# Fitting a nanobody to a DUF402 protein

How can one binder satisfy a surface where oily side chains lie among charges and exposed backbone? This site on a DUF402 domain-containing protein from Chloroflexota combines strands bearing aromatic, aliphatic and charged residues with a proline-rich loop. A nanobody must cover the nonpolar parts without stranding polar groups away from water.

Target sequence: MKIGDRIQVCACKADGSVYRSWHTTIETMDANSIVTVSPLGSEMYDRKRGNIRIGHTMRSHYWFDKFYNLIELFDAQGNLSQIYINIASPPYPEEGGLCFKDYELDVFRYPPNPAKLLDEDEFAEAVITYQYTKEFQEKMYSVANEALELANGWNTKPAPDFRGEHAK

Starting nanobody: EVQLLESGGGEVQPGGSLRLSCAASGFTFSDADMSWYRQAPGKQREWVSEITKNGKIQYAESVKGRFTISRDNAKNTLYLQMSSLRAEDTAVYYCAKLSFDGFLPATMHWGQGTLVTVKP

Predicted structure:
């Protein structure tokens, strides 16, 4: 994988089943992280809804040593509209791209509002379905607290510029 | 379809009190986190308070100790009791709901707002 590559990202449940997938473009990368960008109107496959188009430009941050990934959503004027953090495994290589396992907890921020933790009820159901240990549950809530701090302190860079090349 | 209808705004003297209400329909109110926002002339809309479906409450620092958020799930109504009002509290106050379907991006639903004016 290198800067400029179009890759597939798959979001999986703890049992390995894919519930979302999309294609995206590598904007930057180093030994510890990958940043991807998707223009407004990019397609995403969702297991329950089929193919959908995302109404925002997105920049996604993946860290190979973190139990979260962060998605910036930009409005049509290029301003940061929302921050969404999946509590998830570090990404791992799969054929044609990256995958991660989603652990149901999410962090959301609608700037300038404080970040909030979402889907605790979905996590409680997943504890039963996937038999998460108490140690894992404690770890995931600790990670969620880190994600809340990350979202509240996030210093966004200018939105991705897709002029000309991505309108097609 | 989500509908939010604010009421209770008006003019008040400094130090006075007002109670805002938000009548909600088009969704299961008891399952929603509900918020108040406000927008003063020439300023960006700012968050005031939130009450989650589980009853957790948070306030912006500027209103802590003066405002009380509450909800009545039987009446599908969100409330904001405002006390010790100051001139800087003058704004249009909005009821808000954040919708998640496990899907990005999330949707903010807004009411039309109710004007609160604190006389100088």

All structures and binding changes here are computational predictions, not measurements. Residues are numbered sequentially along each chain, without an antibody numbering scheme, and all mutations are in the binder.

## E50D/P105S

Problem: In CDR2, E50 forms a salt bridge with target K116. In CDR3, P105 rests against target H56 and L73. How does E50D/P105S fare?

Solution: It ranks far worse than the start, which is kept. With no reliable pose, the cause is uncertain: aspartate may fall short of the lysine, or serine may sacrifice proline's packing and rigidity.

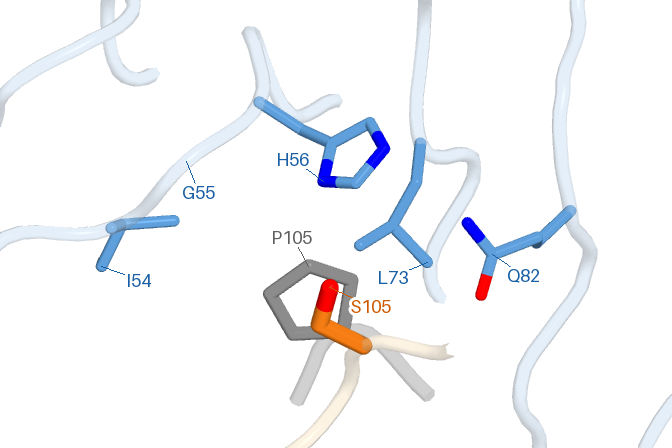
P105S near target H56 and L73, with the old side chain gray, the new one orange and target residues blue. Only one of the repeated predictions is pictured each time, with dashes for its possible hydrogen bonds; the text follows the consensus of the predictions, so the two can differ.

## Q58R

Problem: Q58 in CDR2 only grazes target P114. What does a longer, positive arginine do?

Solution: The score is essentially unchanged, so the start stays. R58 lies against target K116, while binder Y37 loses its hydrogen bond to target N113, perhaps offsetting the new contact.

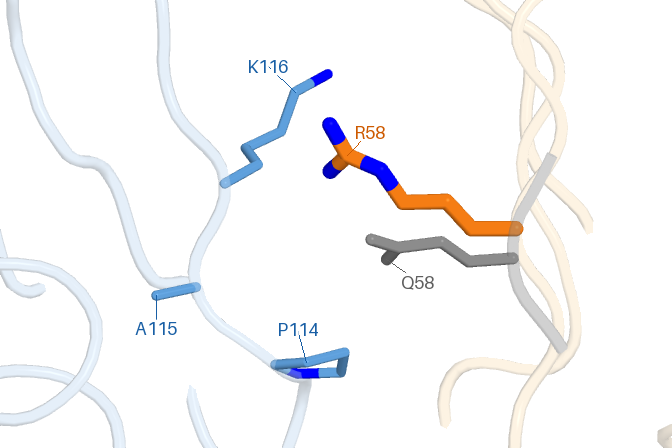
Q58R beside target P114, A115 and K116.

## D101W/M108L

Problem: In CDR3, D101 brushes target R49 and M108 leans on target Y110. What follows from D101W/M108L?

Solution: A predicted loss, and the mutant is dropped. It cannot be placed confidently, so contacts do not reveal which mutation is responsible.

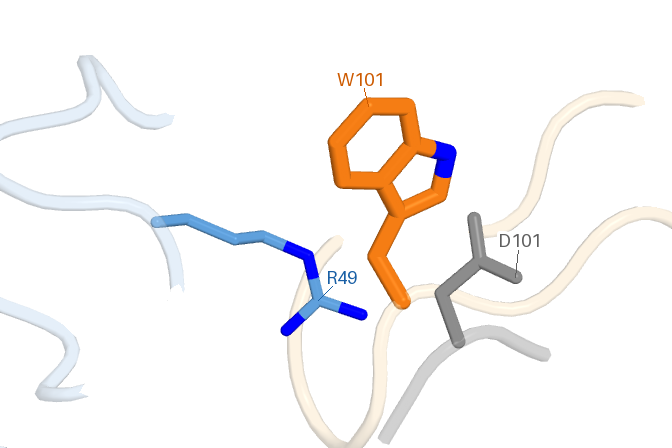
D101W beside target R49.

## L104E

Problem: L104 in CDR3 nestles against target I71 and Y84. How does glutamate compare?

Solution: It scores below the start, and leucine stays. No dependable pose emerges, but burying a charge against these largely nonpolar side chains is probably costly.

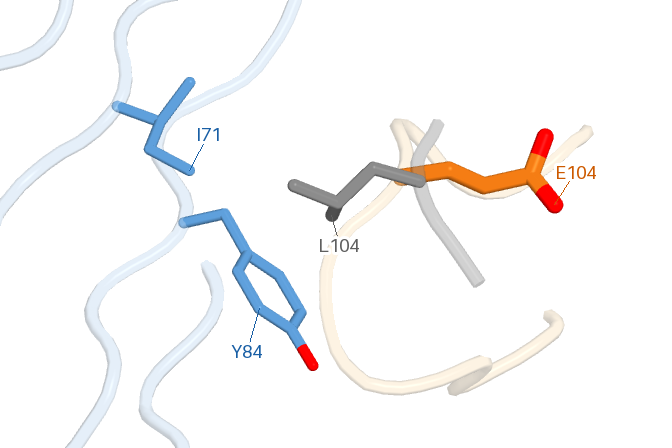
L104E laid onto the earlier design's pose, with target I71 and Y84.

## M108R

Problem: Binder M108 lies against the ring of target Y110. What happens with arginine there?

Solution: M108R comes out ahead in the prediction and becomes the best design so far. Arginine keeps the ring contact and hydrogen-bonds to target N113 and the backbone of target Y110 and P111. Its nonpolar stem and polar tip seem to suit this loop.

The pose also shifts. Binder E50 and Q58 gain hydrogen bonds to target N113 and A115 respectively, while binder G102 loses one to target R20.

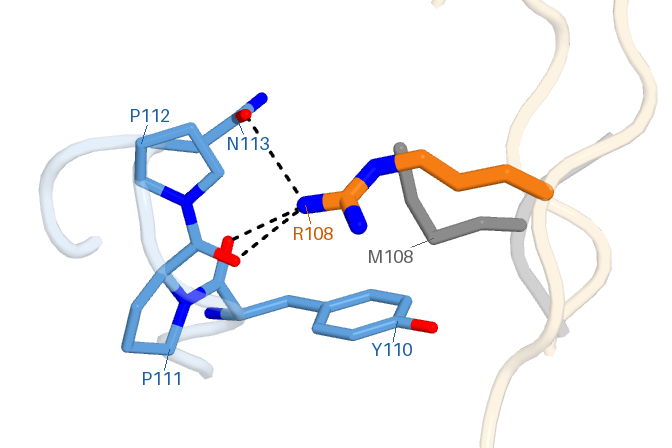
M108R with target Y110, P111, P112 and N113.

## F103V

Problem: F103 in CDR3 now contacts target R20, W22, M44, M58, I71 and Y84. How does the smaller valine rank?

Solution: Worse than the M108R design, which is retained. V103 rests only on target R49, so lost nonpolar burial is the likely cost.

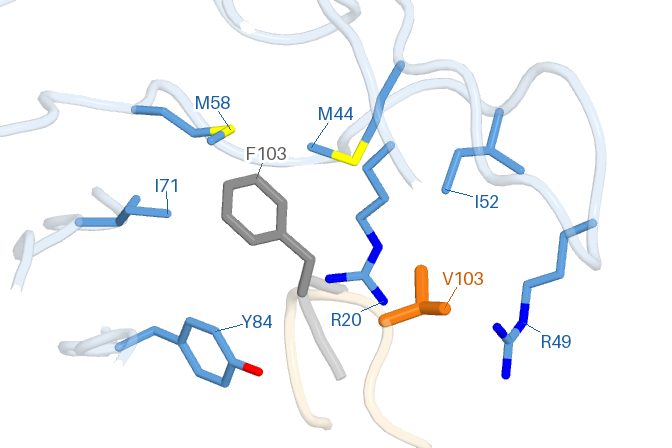
F103V among target R20, M44, R49, M58, I71 and Y84.

## F103V/P105I

Problem: Binder F103 covers that same broad patch, and P105 touches target H56. What if F103V is paired with P105I?

Solution: The pair is superior by the score, and both mutations join M108R. V103 now meets target R20, M44, D46 and I52, I105 covers target G55 and H56, and binder L104 regains target Y84. Since F103V alone loses, P105I makes the difference in this background, perhaps by freeing the loop to settle differently.

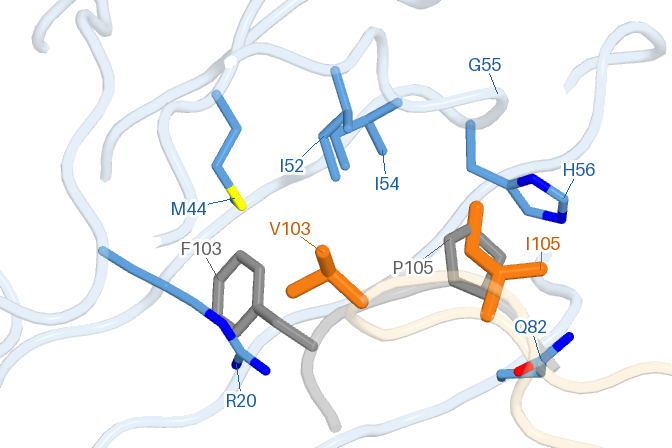
F103V/P105I with target R20, M44, I52, G55 and H56.

## Q58V/L104M

Problem: Binder Q58 skims target P114, A115 and K116, while L104 sits against target Y84. What does Q58V/L104M change?

Solution: It ranks about level with the best design so far and is not adopted. V58 has no lasting contact, while M104 reaches target M58, I71, L73 and Y84. Touching more residues need not improve a design.

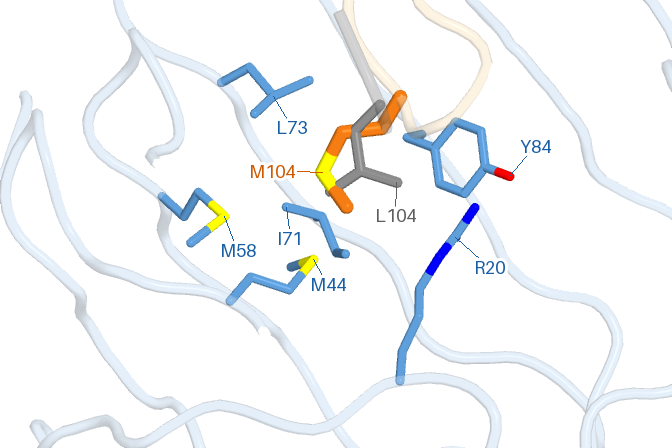
L104M among target M58, I71, L73 and Y84.

## F100R/V103L

Problem: F100 in CDR3 lies on target F108 and L118, and V103 on target R20, M44, D46 and I52. How does F100R/V103L compare?

Solution: It falls far behind in the prediction and is discarded. R100 keeps only target L118, and L103 meets target R49 and I52. Losing the aromatic pairing may matter, though neither mutation is isolated.

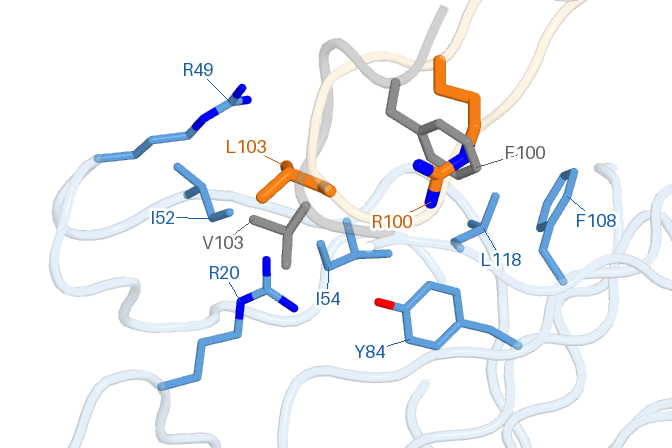
F100R/V103L with target R49, I52, F108 and L118.

## L104G/A106L

Problem: Binder L104 contacts target Y84. Nearby, A106 fits against target F108 and Y110, its backbone hydrogen-bonded to target Q82. What comes of L104G/A106L?

Solution: The predicted loss is large, and neither mutation is kept. The pose is uncertain. Glycine may remove packing and loosen the loop, while leucine may overcrowd alanine's space.

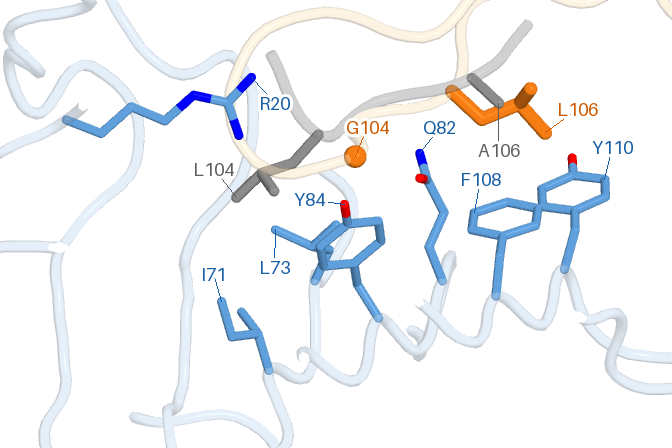
L104G/A106L with target Q82, Y84, F108 and Y110.

## L98M/R108W

Problem: CDR3 residues L98 and R108 both touch target Y110, and R108 hydrogen-bonds to that loop. Where does L98M/R108W rank?

Solution: Below the best design so far, which stands. M98 contacts target F108 instead. W108 still meets target Y110 but lacks arginine's hydrogen bonds, a plausible cause.

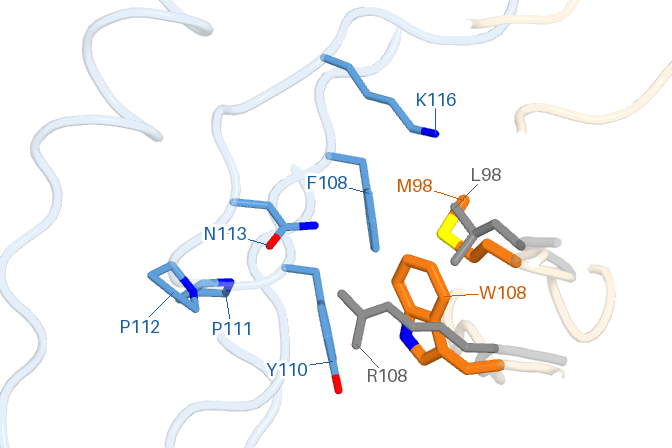
L98M/R108W with target F108, Y110, P111 and N113.

## I105P/R108I

Problem: Binder I105 covers target G55 and H56, while R108 bonds to target Y110, P111 and N113. What does I105P/R108I do?

Solution: This mutant is far inferior by the score and is set aside. P105 returns to target H56 and L73, and I108 touches target Y110 without hydrogen bonding. Both mutations remove earlier favorable changes, so both may contribute.

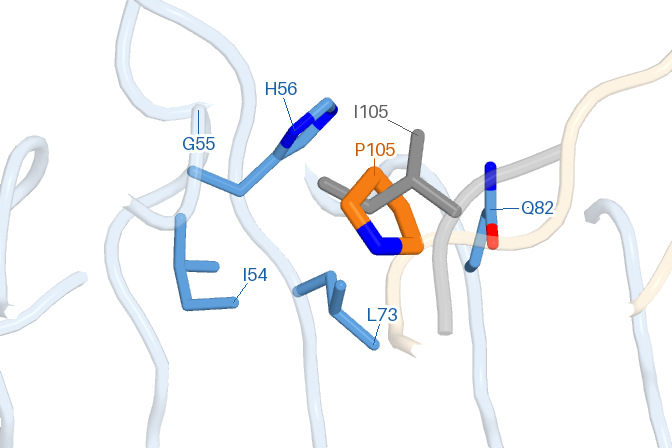
I105P near target G55, H56 and L73.

## K53Y

Problem: K53 in CDR2 makes a salt bridge with target D121. How does uncharged tyrosine fare?

Solution: The prediction hardly moves, and lysine stays. Y53 hydrogen-bonds to the same aspartate, suggesting that this contact does not require a charge.

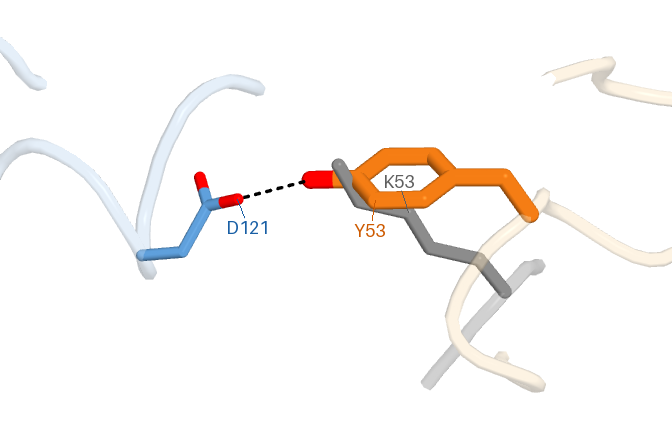
K53Y beside target D121.

## F29I/L98I

Problem: F29 in CDR1 has no persistent target contact, and L98 touches target Y110. What is the effect of F29I/L98I?

Solution: A predicted gain, and both mutations are carried forward. I29 still lacks a steady contact, I98 keeps target Y110, and binder S35 gains a hydrogen bond to target N113. Subtle repacking of the nanobody could explain this, but neither mutation can be credited alone.

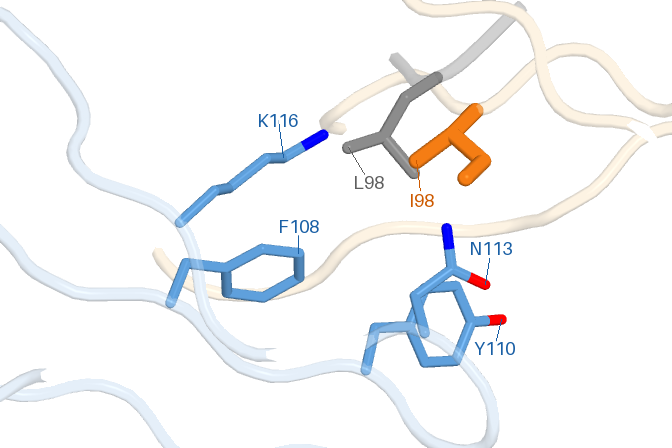
L98I with target F108, Y110, N113 and K116.

## V103L/T107I

Problem: In CDR3, V103 meets target R20, D46 and I52, while T107 grazes target Y110. How does V103L/T107I score?

Solution: Far below the best design so far, so it is dropped. L103 keeps those partners and adds target R49, and I107 remains marginal. The contacts do not explain the loss.

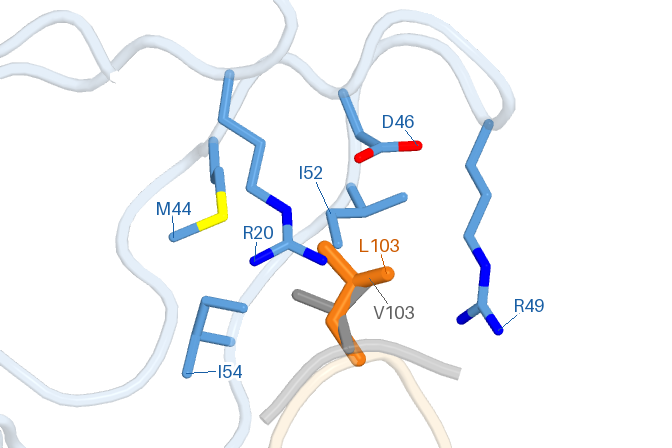
V103L among target R20, D46, R49 and I52.

## F100V/R108L

Problem: Binder F100 covers target F108 and L118, and R108 engages target Y110, P111 and N113. What follows from F100V/R108L?

Solution: The mutant ranks far worse and is not kept. No trustworthy pose is available, but valine offers less surface and leucine's side chain cannot hydrogen-bond, so either could be costly.

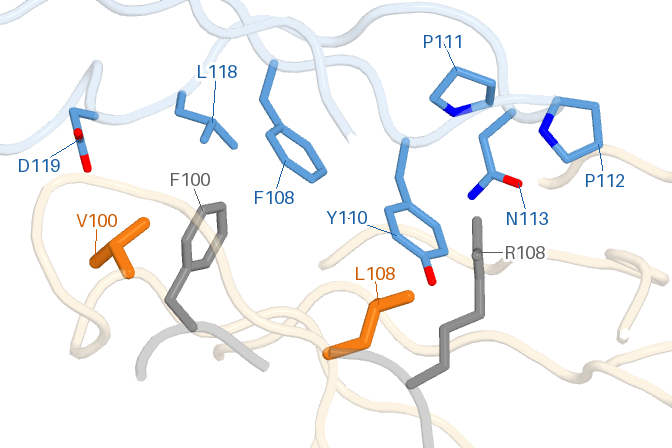
F100V/R108L with target F108, Y110, N113 and L118.

## T107I/R108L

Problem: Binder T107 lightly brushes target Y110, whose loop holds the hydrogen bonds from binder R108. How does T107I/R108L fare?

Solution: It comes out far behind in the prediction and is discarded. I107 makes no stable contact, and L108 retains only packing against target Y110. Binder Y37 and W47 also lose target P112, suggesting a wider loosening around that loop.

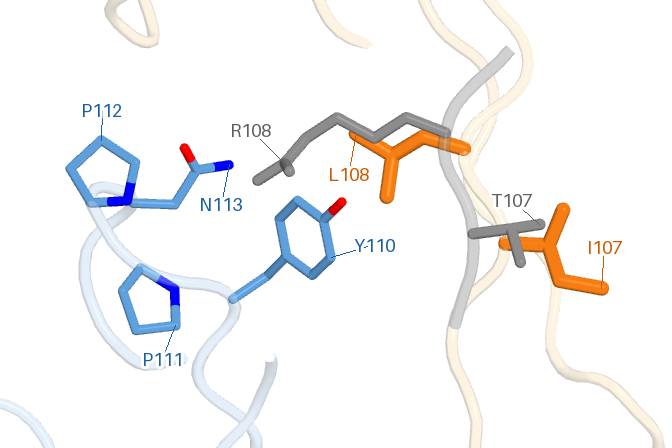
T107I/R108L with target Y110, P111, P112 and N113.

## R108F

Problem: Binder R108 both lies against target Y110 and hydrogen-bonds to its loop. What does phenylalanine alone do?

Solution: It brings a large predicted loss, so arginine stays. The new ring touches target Y110, but arginine's hydrogen bonds vanish, as do those from binder S35 and E50 to target N113. This single mutation suggests that packing cannot replace the polar network.

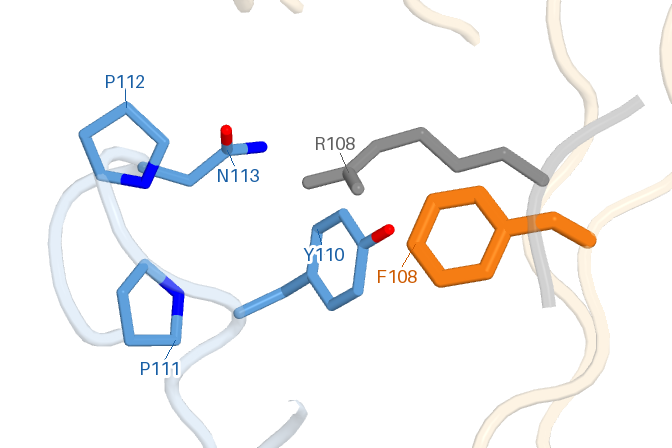
R108F with target Y110, P111, P112 and N113.

## F29I/L98I/F103V/P105I/M108R

The best design overall carries these mutations, scores far above the start and has a confidently predicted interface.

Final nanobody: EVQLLESGGGEVQPGGSLRLSCAASGFTISDADMSWYRQAPGKQREWVSEITKNGKIQYAESVKGRFTISRDNAKNTLYLQMSSLRAEDTAVYYCAKISFDGVLIATRHWGQGTLVTVKP

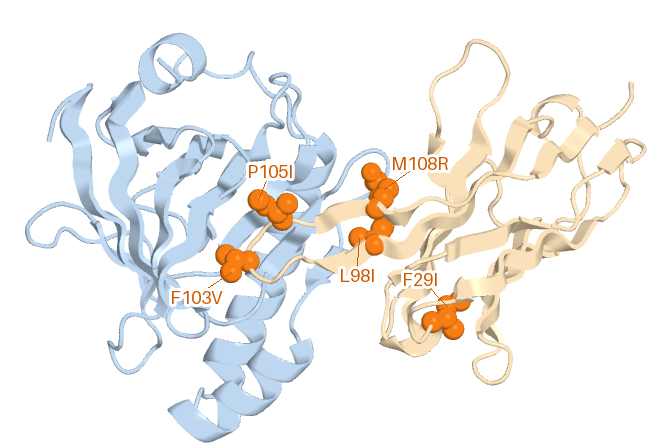
The whole final complex, with the target pale blue, the binder pale orange and side chains that differ from the start as orange spheres.

## What this target wants

The predictions most clearly favor arginine at binder position 108, where it lies on target Y110 and hydrogen-bonds to the proline-rich loop. Binder S35, Y37, W47 and E50 surround target N113, while the acidic binder residues D33 and E50 pair with target K116.

Elsewhere in CDR3, they favor nonpolar side chains of suitable shape: phenylalanine at 100 against target F108 and L118, leucine or possibly methionine at 104 against target Y84, and alanine at 106. Valine at 103 is favored when isoleucine occupies 105, and the isoleucines at 29 and 98 are supported only as a pair. Binder positions 53 and 58 appear tolerant.

The predictions argue against hydrophobic replacements for binder R108 and a negative charge at 104. More tentatively, because the evidence comes from paired mutations, they disfavor shortening binder E50, losing the ring at 100, placing leucine at 103 and enlarging 106.